Scientist: The target is a PAS/PAC sensor hybrid histidine kinase from Pseudomonadota.

Target sequence: MVLVVEDEAIVRTLVVDQLRELGYHVLQAADGPEGVDILNSSQVINLLLTDIGLPGMNGRLVAQAGRTCRPDLPILFMTGYAETATQAAGFLEAGMGLITKPFEMEALAQRVRDTMTQAPLRAEAPSGPAKAPI

Starting antibody Fv, numbered sequentially along each chain: VH: EVQLQESGPSLVKPSQTLSLTCSVTGDSIRLVYWNWIRKFPGNKLEYMGYIFFQEYTRYNPSLKSRISITRDTSKNQYYLQLNSVTTEDTATYYCARRRIIGGFQYWGQGTTLTVSS VL: DVLMTQTPLSLPVSLGDQASISCRSSQSLLRSSGNNYLEWYLQKPGQSPKLLIYKGSNRASGVPDRFSGSGSGTDFTLKISRVEAEDLGVYYCFQSRSGPWTFGAGTKLELK

The two are predicted to dock like this:
């Protein structure tokens, strides 16, 4: 199960369709808050694929929130600029990858596989999964 | 059970800064939104803003640069600061906790602030 | 800003009546996930607001099943199948789809 967080509908649809063609089950979110809500649920997520440059709550914050409730979550960041890619490389942890848009679908498949097969360093113990809130 | 309670002054003069505290007990789930909401005379509600994980904040643009929301996780408290108040800021102020799509399930009892010279 | 229009602004009822309150948003509150970012609240005199409905149609914990929410996109309705005295107060709709988050003006449910 892959969660895709991308605010541009055309880009999101293309990425989702390609991941489904590769055999993944895919959930979508159109912004950071929607993505975080899914990550803080009981839904099984095996990879977070998020655009860094999300308006408002950016992809780095989404990833940090995801690792708070899912310490071993593999994360693949998407970025549209080489300059942003350089800055993003400075905050990648074990189990995190980066891909620069535009990308070929074979490159996406390889980076997804590479990212999912890496074991991230265990973050601090989570404060516990959210109790059945509400 | 999660409980929230507002505290602060009930009267502030125009041009002063309002400072309110929300004290949280029961649970300190880190991935929830900590909010401020106010009700004006006449029963109009206005959403003011939130603080989230990693001190990420979002504010209602109608409050421009007057608003600041901060927190102290060691005290299980979060705070509202509203600068340069006018009589139009007279309202009952609530703190409230929510997830992004699940609604404001937990509210404080409200604290009424009057701005008067 | 997303404008939230509630009708009616005042709704006089007798106990046991069915009541219906409308909320219309200036933009769709539906996300691609299929979720509507629309909530209903009741504020009784002297109390804080209380969550009734989230996601347009989901009852919050402890809310009686005489309350129901329906609608999608831009048009939402709250229904009370049999009004009880404890249901009197001001009802608000609220959107959390787009910033800034906004409330409707309120509907006062009151005895005739």
């Amino acid at each position: 199960m892959v969660l895709v967080v991308e605010d541009e509908a055309i880009v999101r649809t293309l990425v989702v369709d390609q991941l489904r063609e590769l055999g993944y089950h895919v959930l979508q979110a159109a912004d950071g808050p929607e993505g975080v809500d899914i990550l803080n649920s009981s839904q099984v997520i095996n990879l977070l694929l998020t655009d860094i440059g999300l308006p408002g709550m950016n992809g780095r914050l989404v990833a940090q929130a995801g690792r708070t409730c899912r310490p071993d979550l593999p994360i693949l960041f998407m970025t549209g600029y080489a300059e942003t890619a350089t800055q993003a490389a400075g905050f990648l942890e074990a189990g995190m990858g980066l891909i620069t848009k535009p990308f070929e679908m074979e490159a996406l498949a390889q980076r997804v596989r590479d990212t999912m097969t890496q074991a991230p360093l265990r973050a601090e113990a989570p404060s516990g999964p959210a109790k059945a809130p509400i | 059970e999660v409980q929230l309670q507002e505290s602060g002054p009930s009267l502030v003069k125009p041009s002063q800064t309002l400072s309110l505290t929300c004290s949280v007990t029961g649970d300190s789930i880190r991935l929830v939104y900590w909010n401020w909401i106010r009700k004006f005379p006449g029963n109009k509600l206005e959403y003011m803003g939130y603080i989230f994980f990693q001190e990420y904040t979002r504010y209602n643009p109608s409050l421009k640069s007057r608003i600041s929301i901060t927190r102290d996780t060691s005290k299980n408290q979060y705070y509202l600061q509203l600068n340069s108040v006018t009589t139009e800021d007279t309202a009952t102020y609530y703190c409230a906790r929510r997830r992004i799509i699940g609604g404001f399930q937990y509210w404080g009892q409200g604290t009424t602030l009057t701005v008067s010279s | 800003d997303v404008l939230m229009t509630q009708t009616p602004l005042s709704l006089p009822v007798s106990l046991g009546d069915q009541a219906s309150i409308s909320c219309r948003s200036s933009q769709s509150l539906l996300r691609s996930s299929g979720n509507n970012y629309l909530e209903w609240y009741l504020q009784k005199p002297g109390q804080s607001p209380k969550l009734l409905i989230y996601k347009g149609s989901n009852r919050a914990s402890g809310v009686p099943d005489r309350f129901s929410g329906s609608g999608s996109g831009t048009d939402f309705t709250l229904k009370i199948s049999r009004v009880e005295a404890e249901d009197l107060g001001v009802y608000y709709c609220f959107q959390s789809r787009s910033g800034p988050w906004t409330f409707g003006a309120g509907t006062k449910l009151e005895l005739k």

All structures and outcomes here are predictions, and none rests on a binding measurement.

What happens with VL S32L and G99S?

Colleague: VL S32 only grazes target R12, and VL G99 has no lasting contact. Predicted affinity increases, so this variant becomes the parent sequence. The leucine lies against target R12 and Q28, and its backbone hydrogen-bonds to E34. VL S99 stays out of contact, so the added packing is the likelier cause.

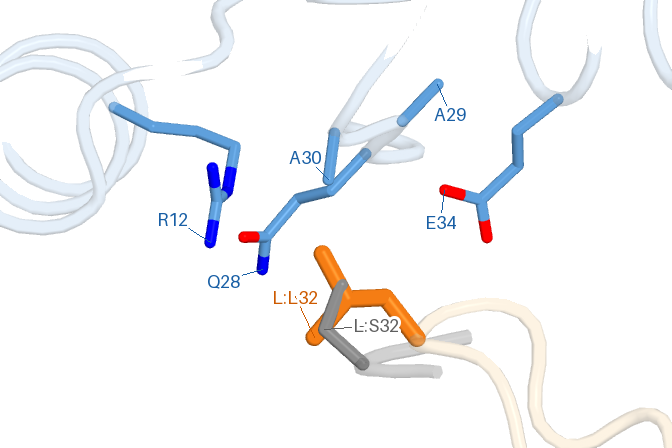
VL S32L is shown with target R12, Q28, A29, A30 and E34, with the old side chain gray, the new one orange and target residues blue. Only one of the repeated predictions is pictured each time, with dashes for its possible hydrogen bonds; the description keeps to bonds found in a majority of the models.

Scientist: What about VH Y56F with I101R?

Colleague: VH Y56 rests on target G56, M57 and L61 and hydrogen-bonds to the M57 backbone, while VH I101 touches D37. The variant is predicted to bind far worse, with no reliable docked structure. Phenylalanine lacks the tyrosine hydroxyl, which may cost that bond, though the arginine could also be responsible.

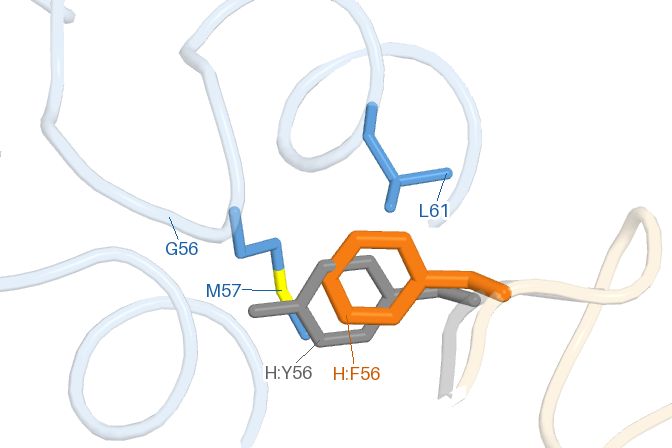
VH Y56F is overlaid on the parent's pose beside target G56, M57 and L61.

Scientist: And VH F53W and I100T, plus VL S33E?

Colleague: VH F53 sits against target L61, Q64, A65 and T68, VH I100 meets D37, and VL S33 brushes E34. This ranks far lower, and its placement is uncertain. Tryptophan may crowd the target helix, and glutamate may repel E34.

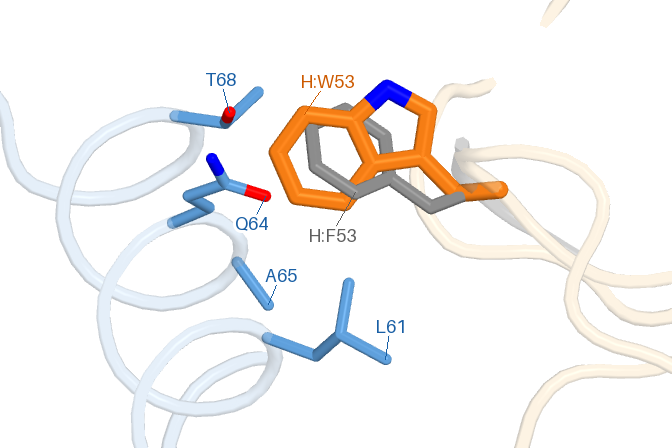
VH F53W appears with target L61, Q64, A65 and T68.

Scientist: How do VH F52L and Y56E fare?

Colleague: VH F52 covers target V36 and M57, beside the patch that VH Y56 holds. Predicted affinity decreases sharply, and no dependable pose emerges. Removing both rings, and adding a charge, probably leaves that nonpolar surface poorly covered.

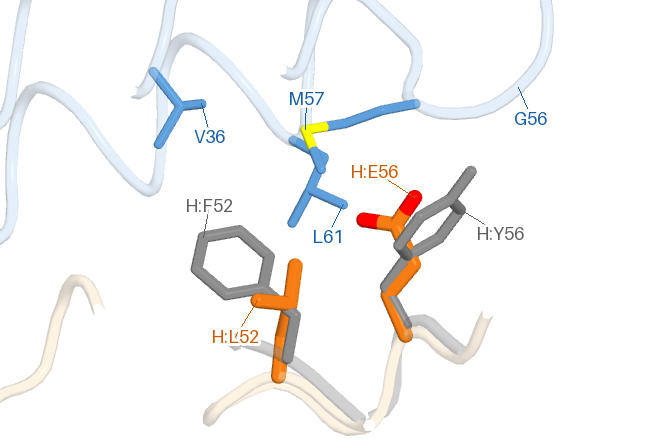
VH Y56E and F52L are overlaid on the parent's pose near target V36, G56, M57 and L61.

Scientist: Suppose VH takes R30Y, Y33G and F52K.

Colleague: VH R30 touches target T68, VH Y33 skims P33, V36 and M57, and VH F52 lies on the latter two. The result is expected to be a much weaker binder, with no clear docking. Lysine seems ill suited to valine and methionine, though the three effects cannot be separated.

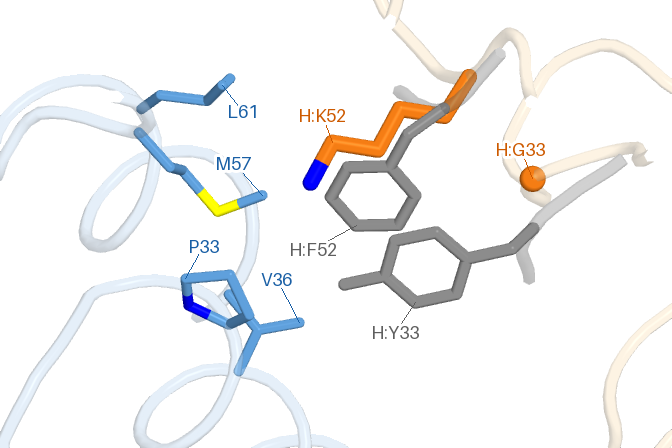
VH F52K and Y33G are superimposed on the parent's pose with target P33, V36, M57 and L61.

Scientist: What do VH L31F and I101K do?

Colleague: VH L31 nestles among target N40, A65, T68 and C69, with a backbone hydrogen bond to N40, and VH I101 contacts D37. The variant ranks much lower and has no trustworthy pose. The ring may not fit leucine's space, and a positive charge near D37 again brings no rescue.

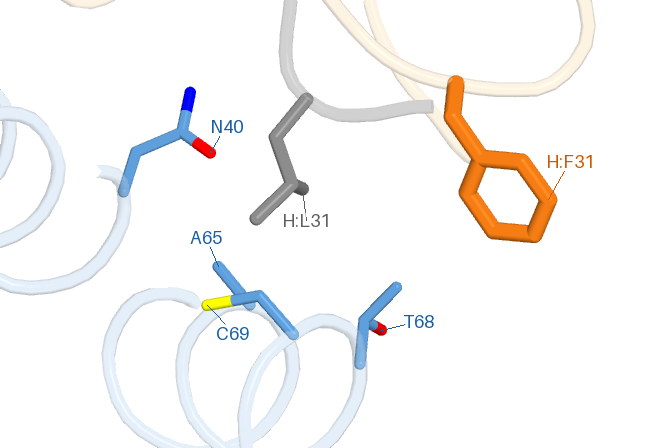
VH L31F is laid onto the parent's pose among target N40, A65, T68 and C69.

Scientist: And VH L31E with I100V?

Colleague: VH L31 occupies that same niche, and VH I100 leans on target D37. This is predicted to bind much worse, and the pose is unresolved. Burying a carboxylate by target A65 and C69 is plausibly costlier than trimming one carbon from isoleucine.

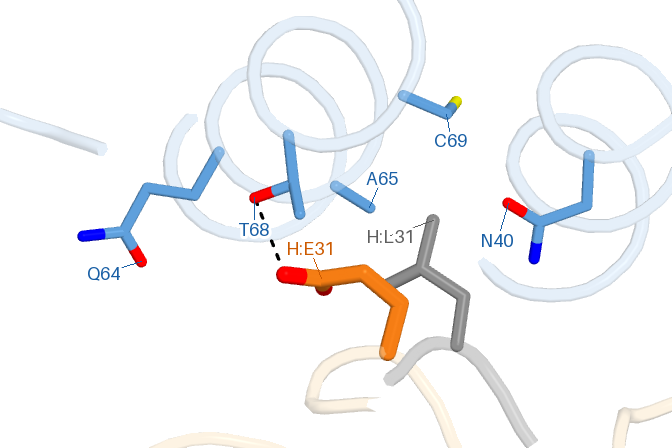
VH L31E is drawn with target N40, Q64, A65, T68 and C69.

Scientist: What comes of VH I29S and Q54M?

Colleague: VH I29 makes no persistent contact, and VH Q54 lies on target L61. The variant is expected to be a stronger binder and becomes the parent sequence. Methionine keeps the L61 contact, while serine gains none. A nonpolar side chain probably suits leucine better than an amide does, although neither edit appears alone.

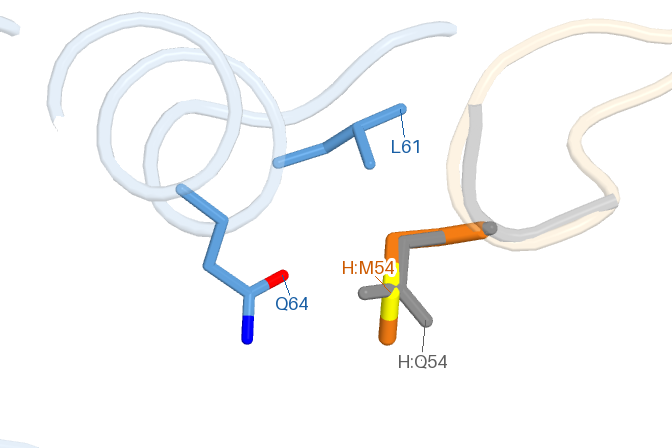
VH Q54M is shown beside target L61 and Q64.

Scientist: What about VH Y56L and VL Y37F?

Colleague: VH Y56 still grips target G56, M57 and L61, while VL Y37 just reaches E34. Predicted affinity decreases steeply, with no credible pose. Leucine supplies neither ring nor hydroxyl, so nonpolar character alone may not suffice at VH 56. The missing VL hydroxyl could matter too.

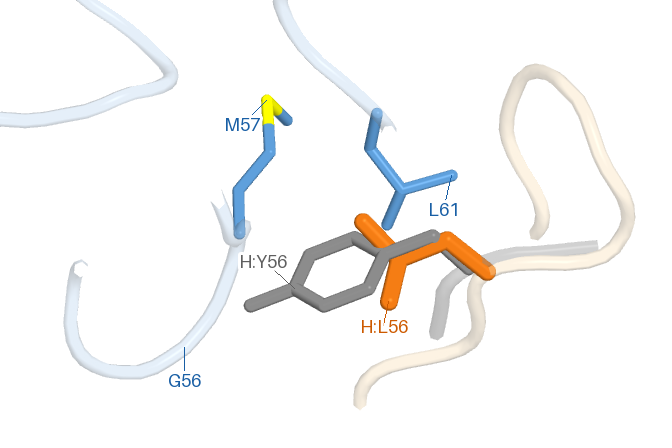
VH Y56L appears with target G56, M57 and L61.

Scientist: How about VH R30I and I100G?

Colleague: In this parent, VH R30 has no stable contact, and VH I100 presses on target P33 and D37. The variant ranks higher and is the new parent sequence. VH I30 packs against T68, and the glycine hardly meets D37. Meanwhile VL Y37 gains a hydrogen bond to D37, VL S33 reaches I38, and VL L32 picks up Q28. Removing bulk may let VL settle closer, though the new isoleucine could share the credit.

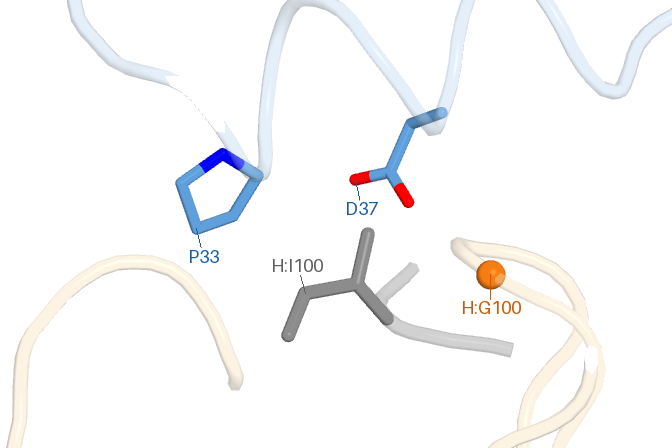
VH I100G is drawn near target P33 and D37.

Scientist: Take VH Y50T and F53Y, with VL L32G.

Colleague: VH Y50 has no regular target contact, and VH F53 touches Q64 and A65. VL L32 spans target R12, Q28 and A30, with its backbone bonded to E34. The combination is predicted to bind far worse and lacks a convincing pose. Glycine gives up the leucine's packing, which is one likely cause.

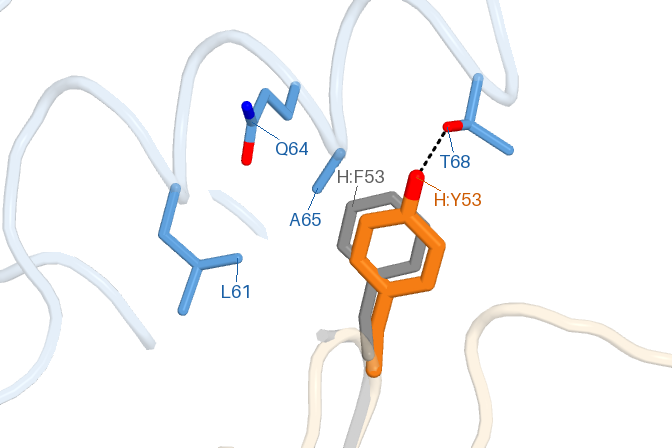
VH F53Y is shown with target L61, Q64, A65 and T68.

Scientist: What happens with VH Y50Q and VL Y37I?

Colleague: VH Y50 stands clear of the target, while VL Y37 hydrogen-bonds to D37. This is expected to be a far weaker binder. Neither new residue holds a contact. VH Y56 and R99 lose their hydrogen bonds to target M57 and N40, and VL R31 switches its salt bridge from target D31 to D37. Losing the tyrosines apparently shifts the whole interface.

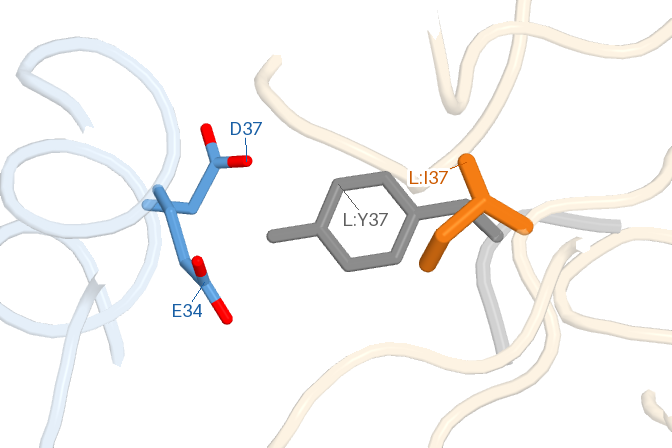
VL Y37I appears beside target E34 and D37.

Scientist: And VH F52I with VL L32Y?

Colleague: VH F52 lies over target V36 and M57, and VL L32 over R12, Q28 and A30, bonding to E34. The variant ranks far lower, without a reliable placement. Shape may matter at both sites, since isoleucine lacks the flat ring and tyrosine is bulkier than leucine.

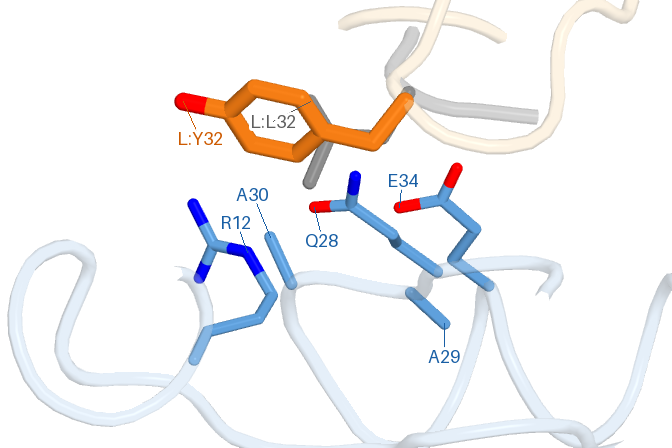
VL L32Y is drawn with target R12, Q28, A29, A30 and E34.

Scientist: What if VH Y50T accompanies VL Y37F?

Colleague: VH Y50 is away from the target, and VL Y37 donates its hydrogen bond to D37. Predicted affinity decreases greatly, and the docking is uncertain. Phenylalanine cannot make that bond, but VH Y50 might also support the binding loops indirectly.

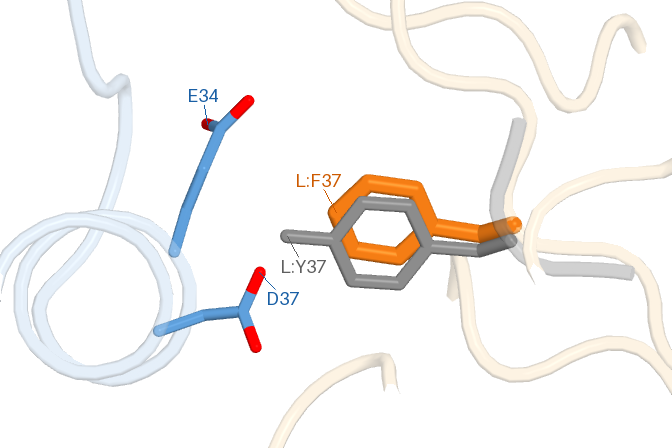
VL Y37F is shown near target E34 and D37.

Scientist: How do VH R99K and G102S do with VL R97K?

Colleague: VH R99 hydrogen-bonds to target N40, and the other two have no consistent contact. The variant is predicted to bind better, so it becomes the parent sequence. VH K99 merely grazes N40, and the others still make no steady contact. The contacts do not explain this gain.

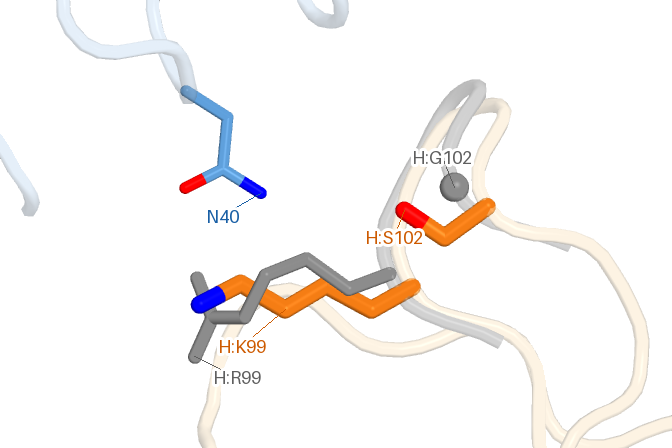
VH R99K and G102S appear with target N40.

Scientist: What about VH F53Y and E55R, plus VL L32S?

Colleague: VH F53 contacts target L61, Q64, A65 and T68, and VH E55 nothing steadily. VL L32 covers target R12 and Q28 through A30, with its backbone bond to E34. This ranks much lower. VH Y53 gains a hydrogen bond to T68 but loses A65, VH R55 finds no partner, and VH M54 leaves L61. VL S32 keeps only Q28 and the E34 bond. The lost packing probably outweighs the new hydrogen bond.

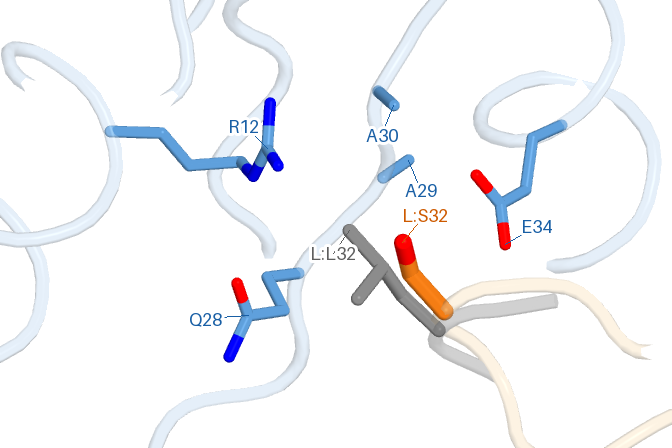
VL L32S is drawn beside target R12, Q28, A29, A30 and E34.

Scientist: And VH L31G with Y33R?

Colleague: VH L31 fits against target N40, A65 and C69, while VH Y33 lightly touches P33, D37 and M57. A much weaker binder is expected. The arginine forms a salt bridge with D37, and the glycine makes only a backbone hydrogen bond to N40. VH F52, M54 and K99 gain contacts with target A65, Q64 and N40 respectively, while VL L32 loses A29. These gains seemingly cannot replace the leucine, though the arginine may itself be disruptive.

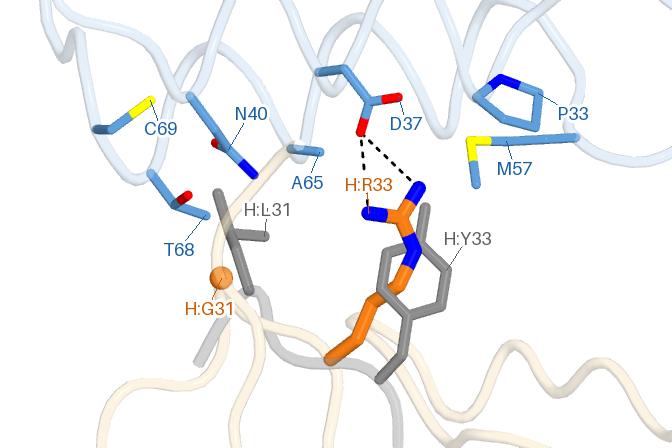
VH L31G and Y33R are shown with target P33, D37, N40, M57, A65, T68 and C69.

Scientist: Which design comes out best overall?

Colleague: The one carrying VH I29S, R30I, Q54M, R99K, I100G and G102S, with VL S32L, R97K and G99S. It is predicted to bind far better than the start, with moderate confidence in its interface.

Final sequence: VH: EVQLQESGPSLVKPSQTLSLTCSVTGDSSILVYWNWIRKFPGNKLEYMGYIFFMEYTRYNPSLKSRISITRDTSKNQYYLQLNSVTTEDTATYYCARRKGISGFQYWGQGTTLTVSS VL: DVLMTQTPLSLPVSLGDQASISCRSSQSLLRLSGNNYLEWYLQKPGQSPKLLIYKGSNRASGVPDRFSGSGSGTDFTLKISRVEAEDLGVYYCFQSKSSPWTFGAGTKLELK

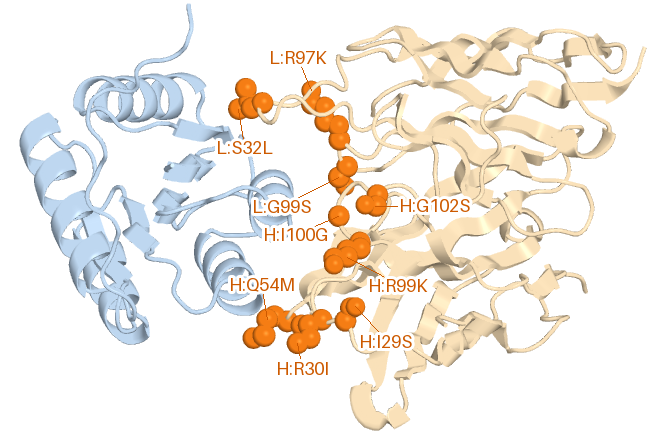
The final complex shows the target in pale blue and the binder in pale orange, with side chains that differ from the start as orange spheres.

Scientist: What does this target want from a binder?

Colleague: The predictions favor close nonpolar packing on the target surface from V36 and M57 to C69. That means phenylalanines at VH 52 and 53, leucine at VH 31, and probably isoleucine at VH 30 and methionine at VH 54. Tyrosine at VH 56 adds both packing and a bond to the M57 backbone.

On the acidic side, they favor VL R31 pairing with target D31 and E34, VL Y37 bonding to D37, and VH I101 resting against D37, with room left by glycine at VH 100. Leucine at VL 32 covers target R12 and Q28 through A30.

They disfavor resizing or charging the main packing residues, removing the hydroxyls at VH 56 and VL 37, and trading packing for a single polar bond. Every variant replacing VH Y50 also ranks far lower. Since all edits come in combinations, these preferences for individual positions remain inferences.